The binder covered a broad surface of a bacterial type-4 uracil-DNA glycosylase, an enzyme that removes uracil from DNA. This surface combined an exposed loop, rich in basic residues, with parts of several neighboring helices.

Target sequence: MQTPLDEQLEKVATLNELKQLCEHYLGSEVSKGEKFVFGEGSPQAEVMIIGEAPGVQEAKTGRPFVGNAGKLLNTLLNQIGLEREQIYISNILKTHPSGNRKPYRGEIKKELPFLLRQIELLRPKLLVLLGATALQALYDPKAKITELRGNWIEVKNLPTFVTYHPAAALRDETKKKTLEHDFSKLQERLASAV

Starting minibinder, 83 residues: NFFKNLDDEQLEGLFYYLGYNDEDNDEEPSESAEKLMEQVMEKVAEIWDKNVELQAKIFKVYKESIDDKEKFKKELREFIASQ

Here is the predicted structure of the unmutated complex.
Amino acid sequence: MQTPLDEQLEKVATLNELKQLCEHYLGSEVSKGEKFVFGEGSPQAEVMIIGEAPGVQEAKTGRPFVGNAGKLLNTLLNQIGLEREQIYISNILKTHPSGNRKPYRGEIKKELPFLLRQIELLRPKLLVLLGATALQALYDPKAKITELRGNWIEVKNLPTFVTYHPAAALRDETKKKTLEHDFSKLQERLASAV
Amino acid sequence: NFFKNLDDEQLEGLFYYLGYNDEDNDEEPSESAEKLMEQVMEKVAEIWDKNVELQAKIFKVYKESIDDKEKFKKELREFIASQ
């Protein structure tokens, strides 16, 4: 007898168990030669960063944020004194949309339950949302990234910082400067926490 | 180069792709637009993904031609010809 996905999600107790369930349900969604991308980082991370979806390099390696946008993210994290090993990084989607396109709403609905469970199991102290897809999926489908970036909101009863996706900053120098400024605001909040 | 060989239908697919991936756009593509997007990106995705400078320049052409497919196709062909 087949158990509904929601029931199976409730039964997992660890990130490793969740990863196995995710691979079971989403494994057929992965294109030939690509890997699904669950996320990575410390299971005790206090900061969880959530982007949009894997790109080509992420799908080849099975790791989040390792392409050009990921390199910019690493630079920004290092500038504010954070290492990837201290935080947790994942995406709304675990599978690579063809052509690095923005996810369709149906793809988000299918994959989002895994991310939501990931947040529950990780129990971070705060979230960072990178870009409109993550903002709209987790906060409000009508929210505008240009209005909320640089601000704190509440998602799943967690303080949540919103900023541009690094991929957009690679294409737009003005957004790159804004993203750098937003990360300095994030640093100020993290430094003031006691 | 590879972009010089795109026909009008493939350039329309690229127009729809750029519009959908514009962070300021929250509308889903139609089924016909989706098919054209997927067809052209199947051909160019690997080159596209590796060349961030080219992406930025082509997005600029799109932003200057937003909501005008025919203007986009014309200006993109002129941009490609100048390369």
């Amino acid at each position: 007898m087949q158990t509904p996905l929601d029931e199976q999600l409730e039964k997992v107790a660890t990130l490793n168990e969740l990863k196995q369930l995710c691979e079971h349900y989403l494994g057929s969604e992965v294109s030939k030669g690509e890997k699904f991308v669950f996320g990575e980082g410390s299971p005790q991370a206090e900061v969880m960063i959530i982007g949009e979806a894997p790109g080509v390099q992420e799908a080849k390696t099975g790791r989040p944020f390792v392409g050009n946008a990921g390199k910019l993210l690493n630079t920004l994290l290092n500038q504010i004194g954070l290492e990837r090993e201290q935080i947790y990084i994942s995406n709304i989607l675990k599978t690579h949309p063809s052509g690095n396109r923005k996810p369709y709403r149906g793809e988000i609905k299918k994959e989002l339950p895994f991310l939501l469970r990931q947040i529950e199991l990780l129990r971070p102290k705060l979230l960072v949302l990178l870009g409109a897809t993550a903002l709209q999926a987790l906060y409000d489908p009508k929210a505008k990234i240009t209005e909320l970036r640089g601000n704190w909101i509440e998602v799943k009863n967690l303080p949540t910082f919103v900023t541009y996706h690094p991929a957009a900053a690679l294409r737009d120098e003005t957004k790159k400067k804004t993203l750098e400024h937003d990360f300095s605001k994030l640093q100020e909040r993290l430094a003031s926490a006691v | 180069n590879f972009f010089k060989n795109l026909d009008d239908e493939q350039l329309e697919g690229l127009f729809y792709y750029l519009g959908y991936n514009d962070e300021d756009n929250d509308e889903e593509p139609s089924e016909s637009a989706e098919k054209l997007m997927e067809q052209v990106m199947e051909k160019v995705a690997e080159i596209w993904d590796k060349n961030v400078e080219l992406q930025a320049k082509i997005f600029k052409v799109y932003k200057e031609s937003i909501d005008d497919k025919e203007k986009f196709k014309k200006e993109l062909r002129e941009f490609i010809a100048s390369q």

The binder's first two helices and the acidic loop between them met the target stretch from G99 to R105, while its third helix lay against target N68, L170 and R171. All structures and effects described here came from comparing computed models, and none was measured.

## Mutant 1: E23D, E28N and E34D

In the binder's loop, E23 hydrogen-bonded to the backbone of target A132 and rested on I145. Binder E28 lay against target Y104 and R105, making both a salt bridge and a backbone hydrogen bond to the arginine. E34, on helix 2, also touched target Y104.

Predicted affinity fell sharply, and the starting design remained the current lead. The mutant could not be placed reliably on the target. Each change shortened a side chain, so lost reach was a plausible cause, but no single one could be blamed.

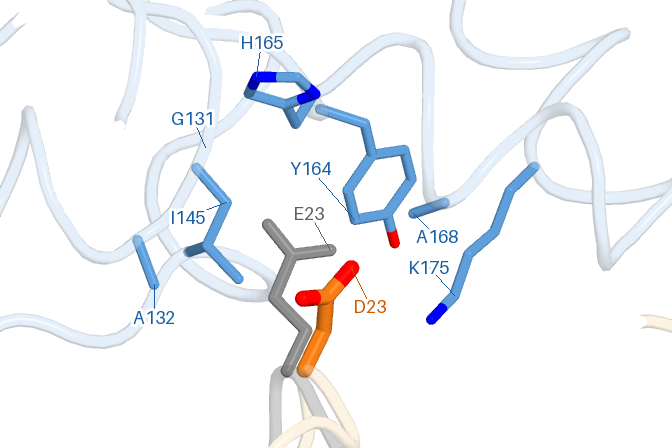
E23D is shown near target A132, I145 and A168, with the old side chain in gray, the new one in orange and target residues in blue. These views use one predicted model apiece and draw its polar contacts as dashes; the text follows the consensus of the predictions, so the two can differ.

## Mutant 2: E28A

This change cut binder E28, the loop's partner for target Y104 and R105, back to a methyl group. It was computed to be unfavorable and was dropped. The binding mode became uncertain, probably because alanine offered neither a charge to pair with R105 nor enough bulk to compensate.

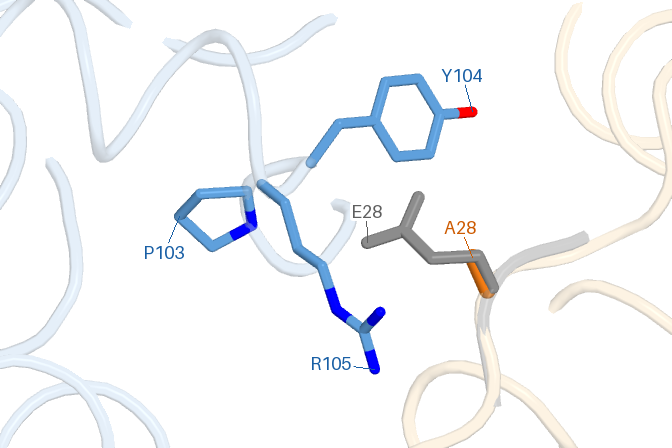
E28A is shown with target P103, Y104 and R105.

## Mutant 3: D26Q

Binder D26, in the same loop, used its backbone to hydrogen-bond to target R105. With glutamine there, predicted affinity was essentially unchanged, and the current lead stood. Q26 bonded instead to the backbone of target K142 and A143, apparently trading one polar contact for another of similar worth.

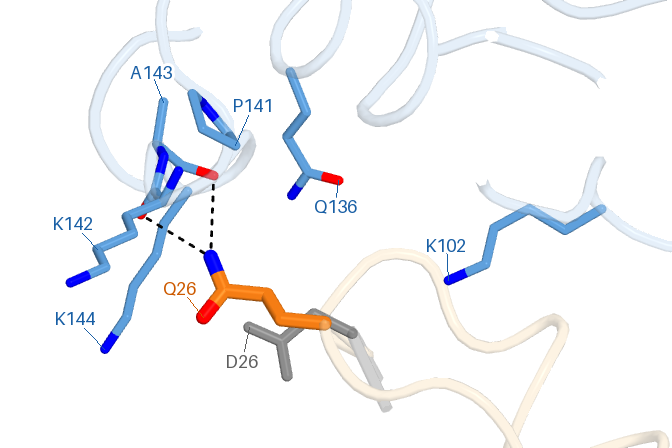
D26Q is shown with target Q136, K142, A143 and K144.

## Mutant 4: E28K

Lysine reversed the charge of binder E28, which had been paired with target R105. The change was expected to reduce affinity and was not kept. No dependable binding mode emerged, but repulsion was a reasonable inference, since the new amine would have sat near target R105 and K102.

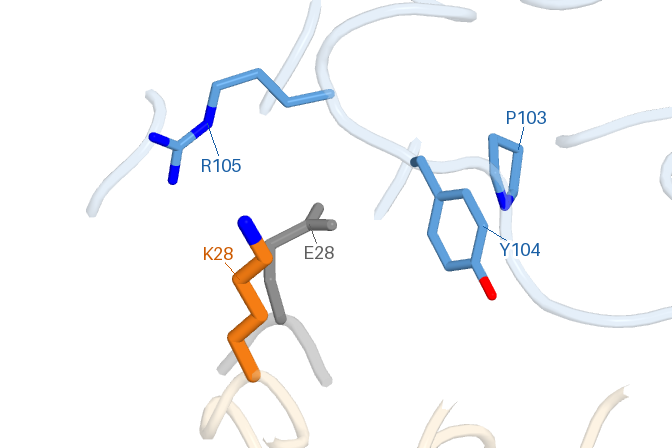
E28K is shown with target P103, Y104 and R105.

## Mutant 5: Q10E and E38A

Binder Q10, on helix 1, had no persistent contact with the target, and E38, on helix 2, only grazed target R101 and Y104. The pair was computed to be neutral and was left behind.

Neither new residue engaged the target, as suited positions at or beyond the rim. Elsewhere, binder E23 reached target A168 and binder D26 formed a salt bridge with target K144, without net benefit.

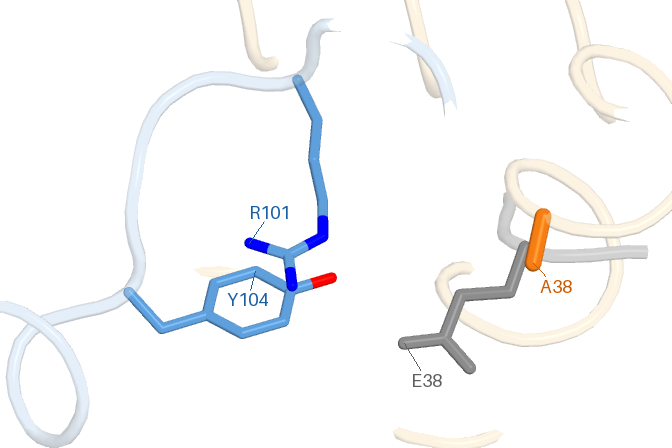
E38A is shown with target R101 and Y104.

## Mutant 6: E28L

Here a branched hydrocarbon replaced the binder glutamate that lay on target Y104 and R105. Predicted affinity held about level, so the current lead was retained.

The binder shifted, however, leaving L28 only brushing target R105, Q136 and P141. The backbone of binder D26 switched from target R105 to Q136, and binder P29 and E31 took over contact with R105. Binder Y17 lost its bond to target G99, and binder Y20 left target Y104. The acid at position 28 thus seemed replaceable when a rearrangement supplied other contacts.

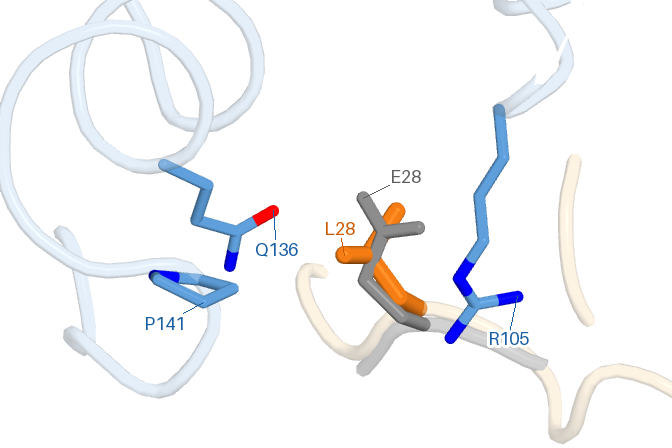
E28L is shown with target R105, Q136 and P141, with the old binder laid onto the new pose.

## Mutant 7: D24E

Binder D24, in the loop, made only glancing contact with target T146. Lengthening it to glutamate raised predicted affinity, and this mutant became the current lead.

E24 settled against target T146, and its neighbor E23 gained contact with target A168. The extra methylene probably let the side chain reach the surface while keeping a negative charge suited to this basic region.

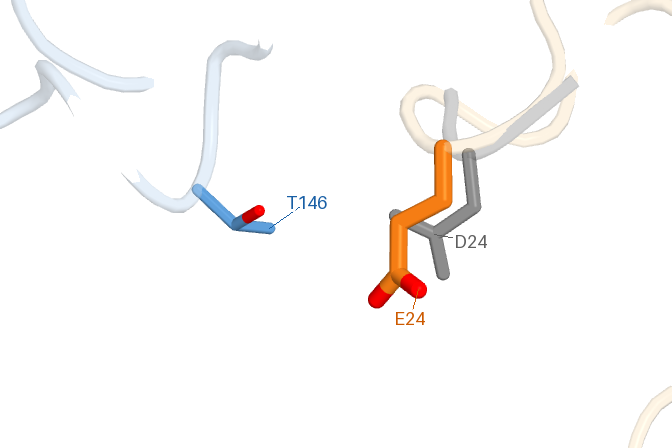
D24E is shown with target T146.

## Mutant 8: Y17K and A45G

Binder Y17, on helix 1, hydrogen-bonded to the backbone of target G99 and leaned on R101. Binder A45, on helix 2, just reached target G99. Together the changes were computed to be unfavorable, and neither was kept.

K17 merely skimmed target G99 and N100, and G45 had no lasting contact. Binder N21 gained a bond to the target N100 backbone and M41 pressed on target G99, while binder E38 lost a bond to target Y104. Losing the tyrosine's contacts may have mattered, as may placing a flexible glycine in a helix, but the two effects could not be separated.

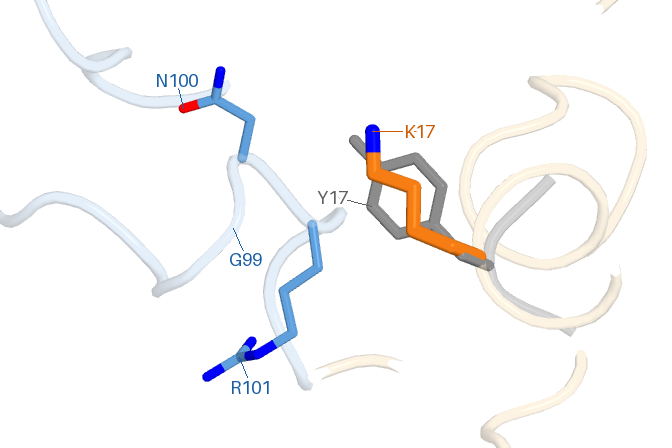
Y17K is shown with target G99, N100 and R101.

## Mutant 9: Y20E

Binder Y20, on helix 1, lay against target K102 and Y104. It hydrogen-bonded to the backbone of target P103 and, through its own backbone, to K102.

Glutamate was expected to reduce affinity greatly and was discarded. The model gave no trustworthy placement. Although an acid might seem suited to the nearby lysine, the site probably depended more on nonpolar packing.

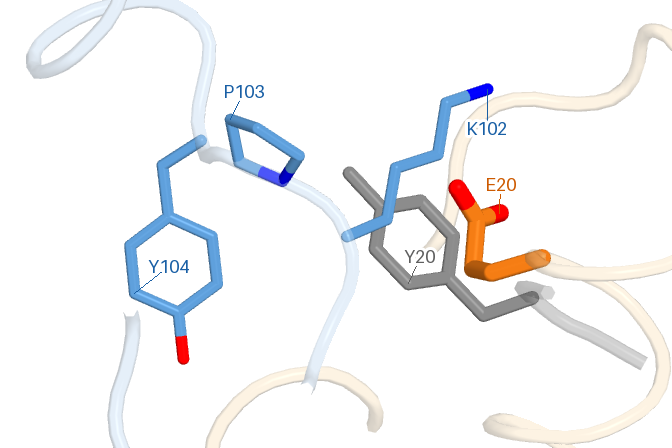
Y20E is shown with target K102, P103 and Y104.

## Mutant 10: Y20L

Leucine kept a hydrophobic group where binder Y20 had met target K102, P103 and Y104, but removed the ring and hydroxyl. Predicted affinity dropped steeply, and the current lead kept its tyrosine.

The position of the binder was again uncertain. In this sequence, a smaller nonpolar side chain apparently could not make up for the tyrosine's packing and hydrogen bonding.

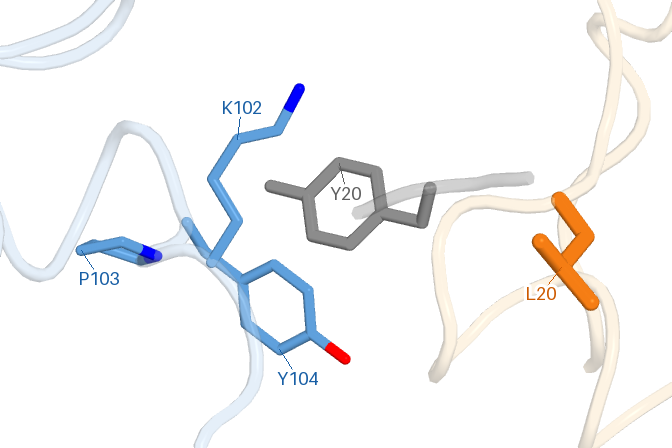
Y20L is shown with target K102, P103 and Y104, with the variant laid onto the earlier design's pose.

## Mutant 11: E28R

Arginine took the place of binder E28, the salt-bridge partner of target R105. This was computed to be strongly unfavorable and was set aside. No convincing complex was modelled. As with lysine, the likely problem was a positive charge facing the target's basic patch.

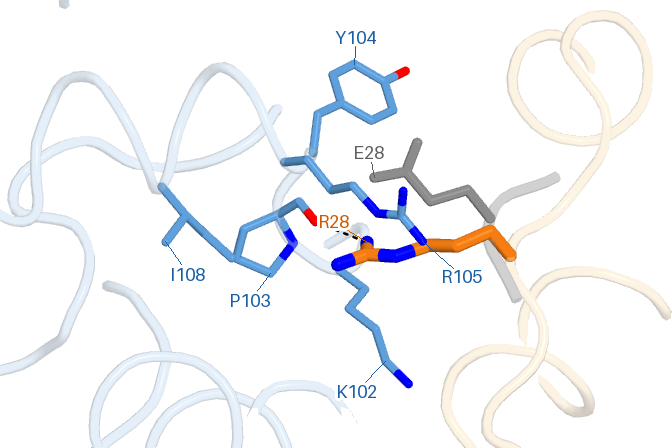
E28R is shown with target K102, Y104, R105 and I108.

## Mutant 12: E34K

Binder E34, on helix 2, rested against target Y104. Reversing its charge was expected to enhance affinity, and K34 joined E24 in the current lead.

The lysine lay on the same ring, while binder E38 lost its hydrogen bond to it, so the contacts did not explain the gain. A lysine can interact well with an aromatic face, and it might also have eased repulsion within this acidic binder.

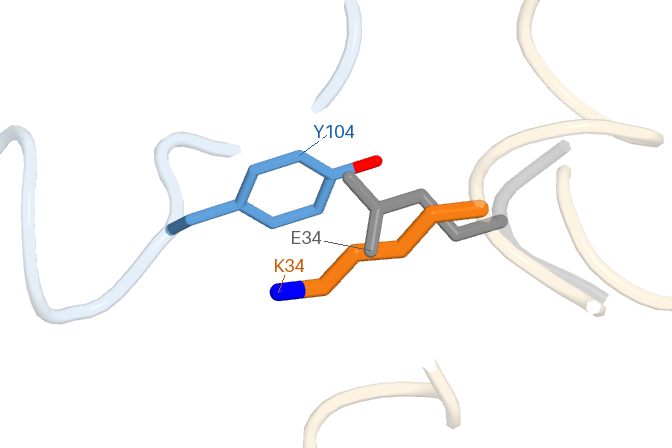
E34K is shown with target Y104.

## Mutant 13: A56R and F59Y

Binder A56 and F59, about a turn apart on helix 3, both touched target R171. Predicted affinity rose with the two changes, and both were carried forward.

R56 and Y59 still lay against target R171. The larger side chains may have covered it more fully, but no new partner appeared, and neither change could be credited alone.

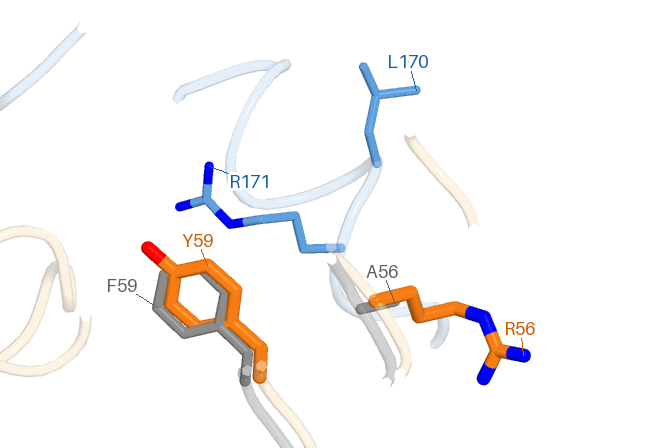
A56R and F59Y are shown with target L170 and R171.

## Mutant 14: E23D, E24F and E38D

In the current lead, binder E23 bonded to the backbone of target A132 and touched A168, and binder E24 sat on target T146. Binder E38 was in marginal contact with target S98 and Y104. The combination lowered predicted affinity and was not adopted.

D23 only grazed target K102 and A132, F24 found no stable partner, and binder D26 lost its backbone bond to target R105. These losses apparently outweighed a new salt bridge from D38 to target R101 and a bond from binder R56 to the target L170 backbone. The pattern suggested that the two loop glutamates were useful, without isolating either.

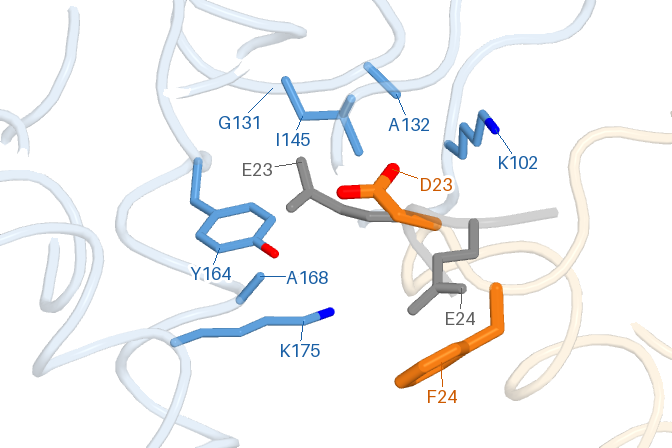
E23D and E24F are shown with target K102, A132, A168 and K175.

## Mutant 15: Y20L, M41E and E42V

Binder Y20 still lay along target K102, P103 and Y104, with hydrogen bonds to the first two. On helix 2, binder M41 scarcely reached target G99, and E42 had no regular contact. The set was computed to be favorable and became the current lead.

L20 nestled against target R101, K102 and Y104. E41 hydrogen-bonded to target S98 and lay on S98 and G99, which V42 touched lightly. Binder A45 closed onto target G99 and N100, and the backbone of binder N21 bonded to target R171. Meanwhile, binder Y17 and N21 left target R101, and binder D26 lost its bond to target R105.

Y20L alone had been very unfavorable in mutant 10, so its effect seemed to depend on context. A closer fit of helix 2 may have compensated for the lost tyrosine, although the changes adopted from mutants 12 and 13 could also have contributed.

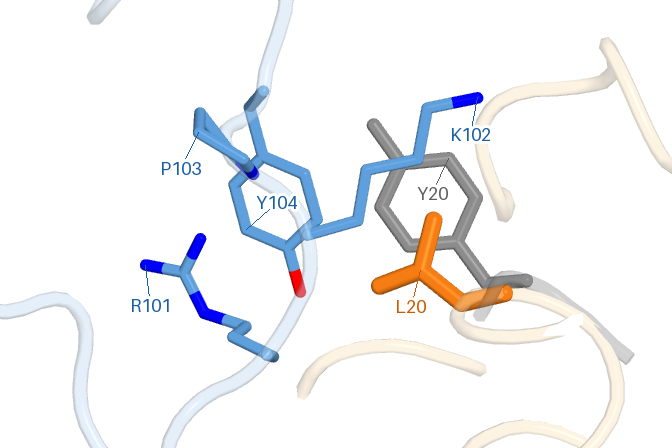
Y20L is shown with target R101, K102, P103 and Y104.

## Mutant 16: D49L

Binder D49, on helix 2, hydrogen-bonded to target Q57 and, through its backbone, to target N68. Leucine made no appreciable difference to predicted affinity and was not retained.

L49 kept the backbone bond and lay against target Q57, so nonpolar contact seemed to substitute for the side-chain bond. Added contacts from binder N21, E23 and R56 to target R101, G131 and R171, respectively, brought no net gain.

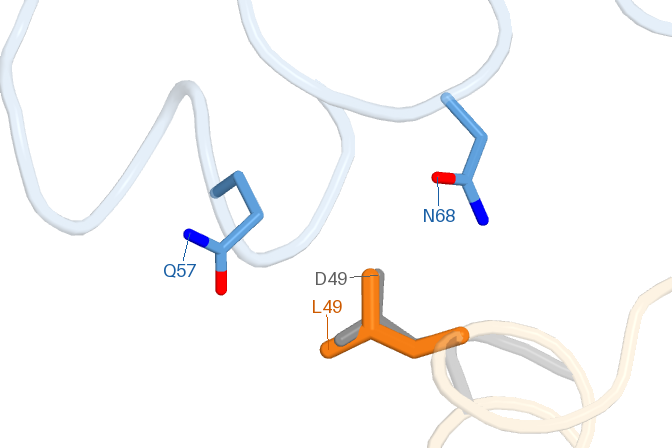
D49L is shown with target Q57 and N68.

## What the predictions favor

The best design was mutant 15, which carried Y20L, D24E, E34K, M41E, E42V, A56R and F59Y. Its interface was modelled with confidence, and its predicted affinity was far above that of the starting design.

Final sequence: NFFKNLDDEQLEGLFYYLGLNDEENDEEPSESAKKLMEQVEVKVAEIWDKNVELQRKIYKVYKESIDDKEKFKKELREFIASQ

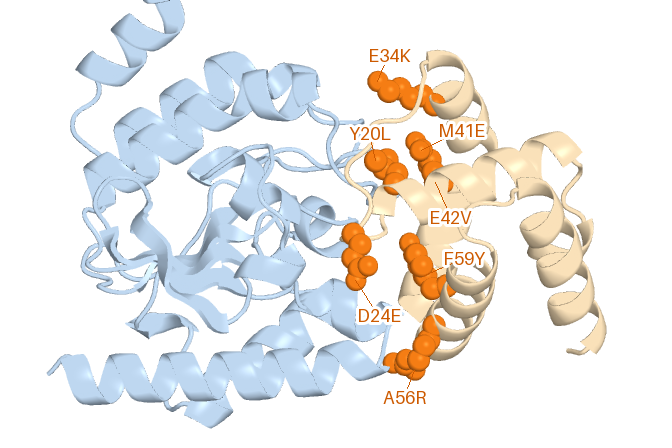
The whole final complex is shown with the target in pale blue, the binder in pale orange and the side chains that differ from the start as orange spheres.

The predictions favored a binder that enclosed the target stretch from S98 to R105. Target Y104 was central, contacted by binder positions 20, 28, 29 and 34, with lysine preferred to glutamate at 34. Position 20 suited tyrosine, or leucine in the company of the later changes. Binder Y17, E41 and A45 covered target S98 to N100, though their individual contributions were not isolated.

The target's basic surface favored an acidic binder loop. In the final model, binder E23 lay on target A168, E24 touched target T146 and paired with K175, D26 paired with target K144, and E28 rested on target R105. On helix 3, binder V52 met target N68 and L170, and the larger R56 and Y59 were favored as a pair, ending up against target E173 and R171, respectively. Positions 26 and 49 tolerated the substitutions tried.

The predictions argued against a positive charge or alanine at binder position 28, and against glutamate or an unsupported leucine at 20. Less certainly, they discouraged shortening E23, placing an aromatic ring at 24, or giving up Y17 and A45 together.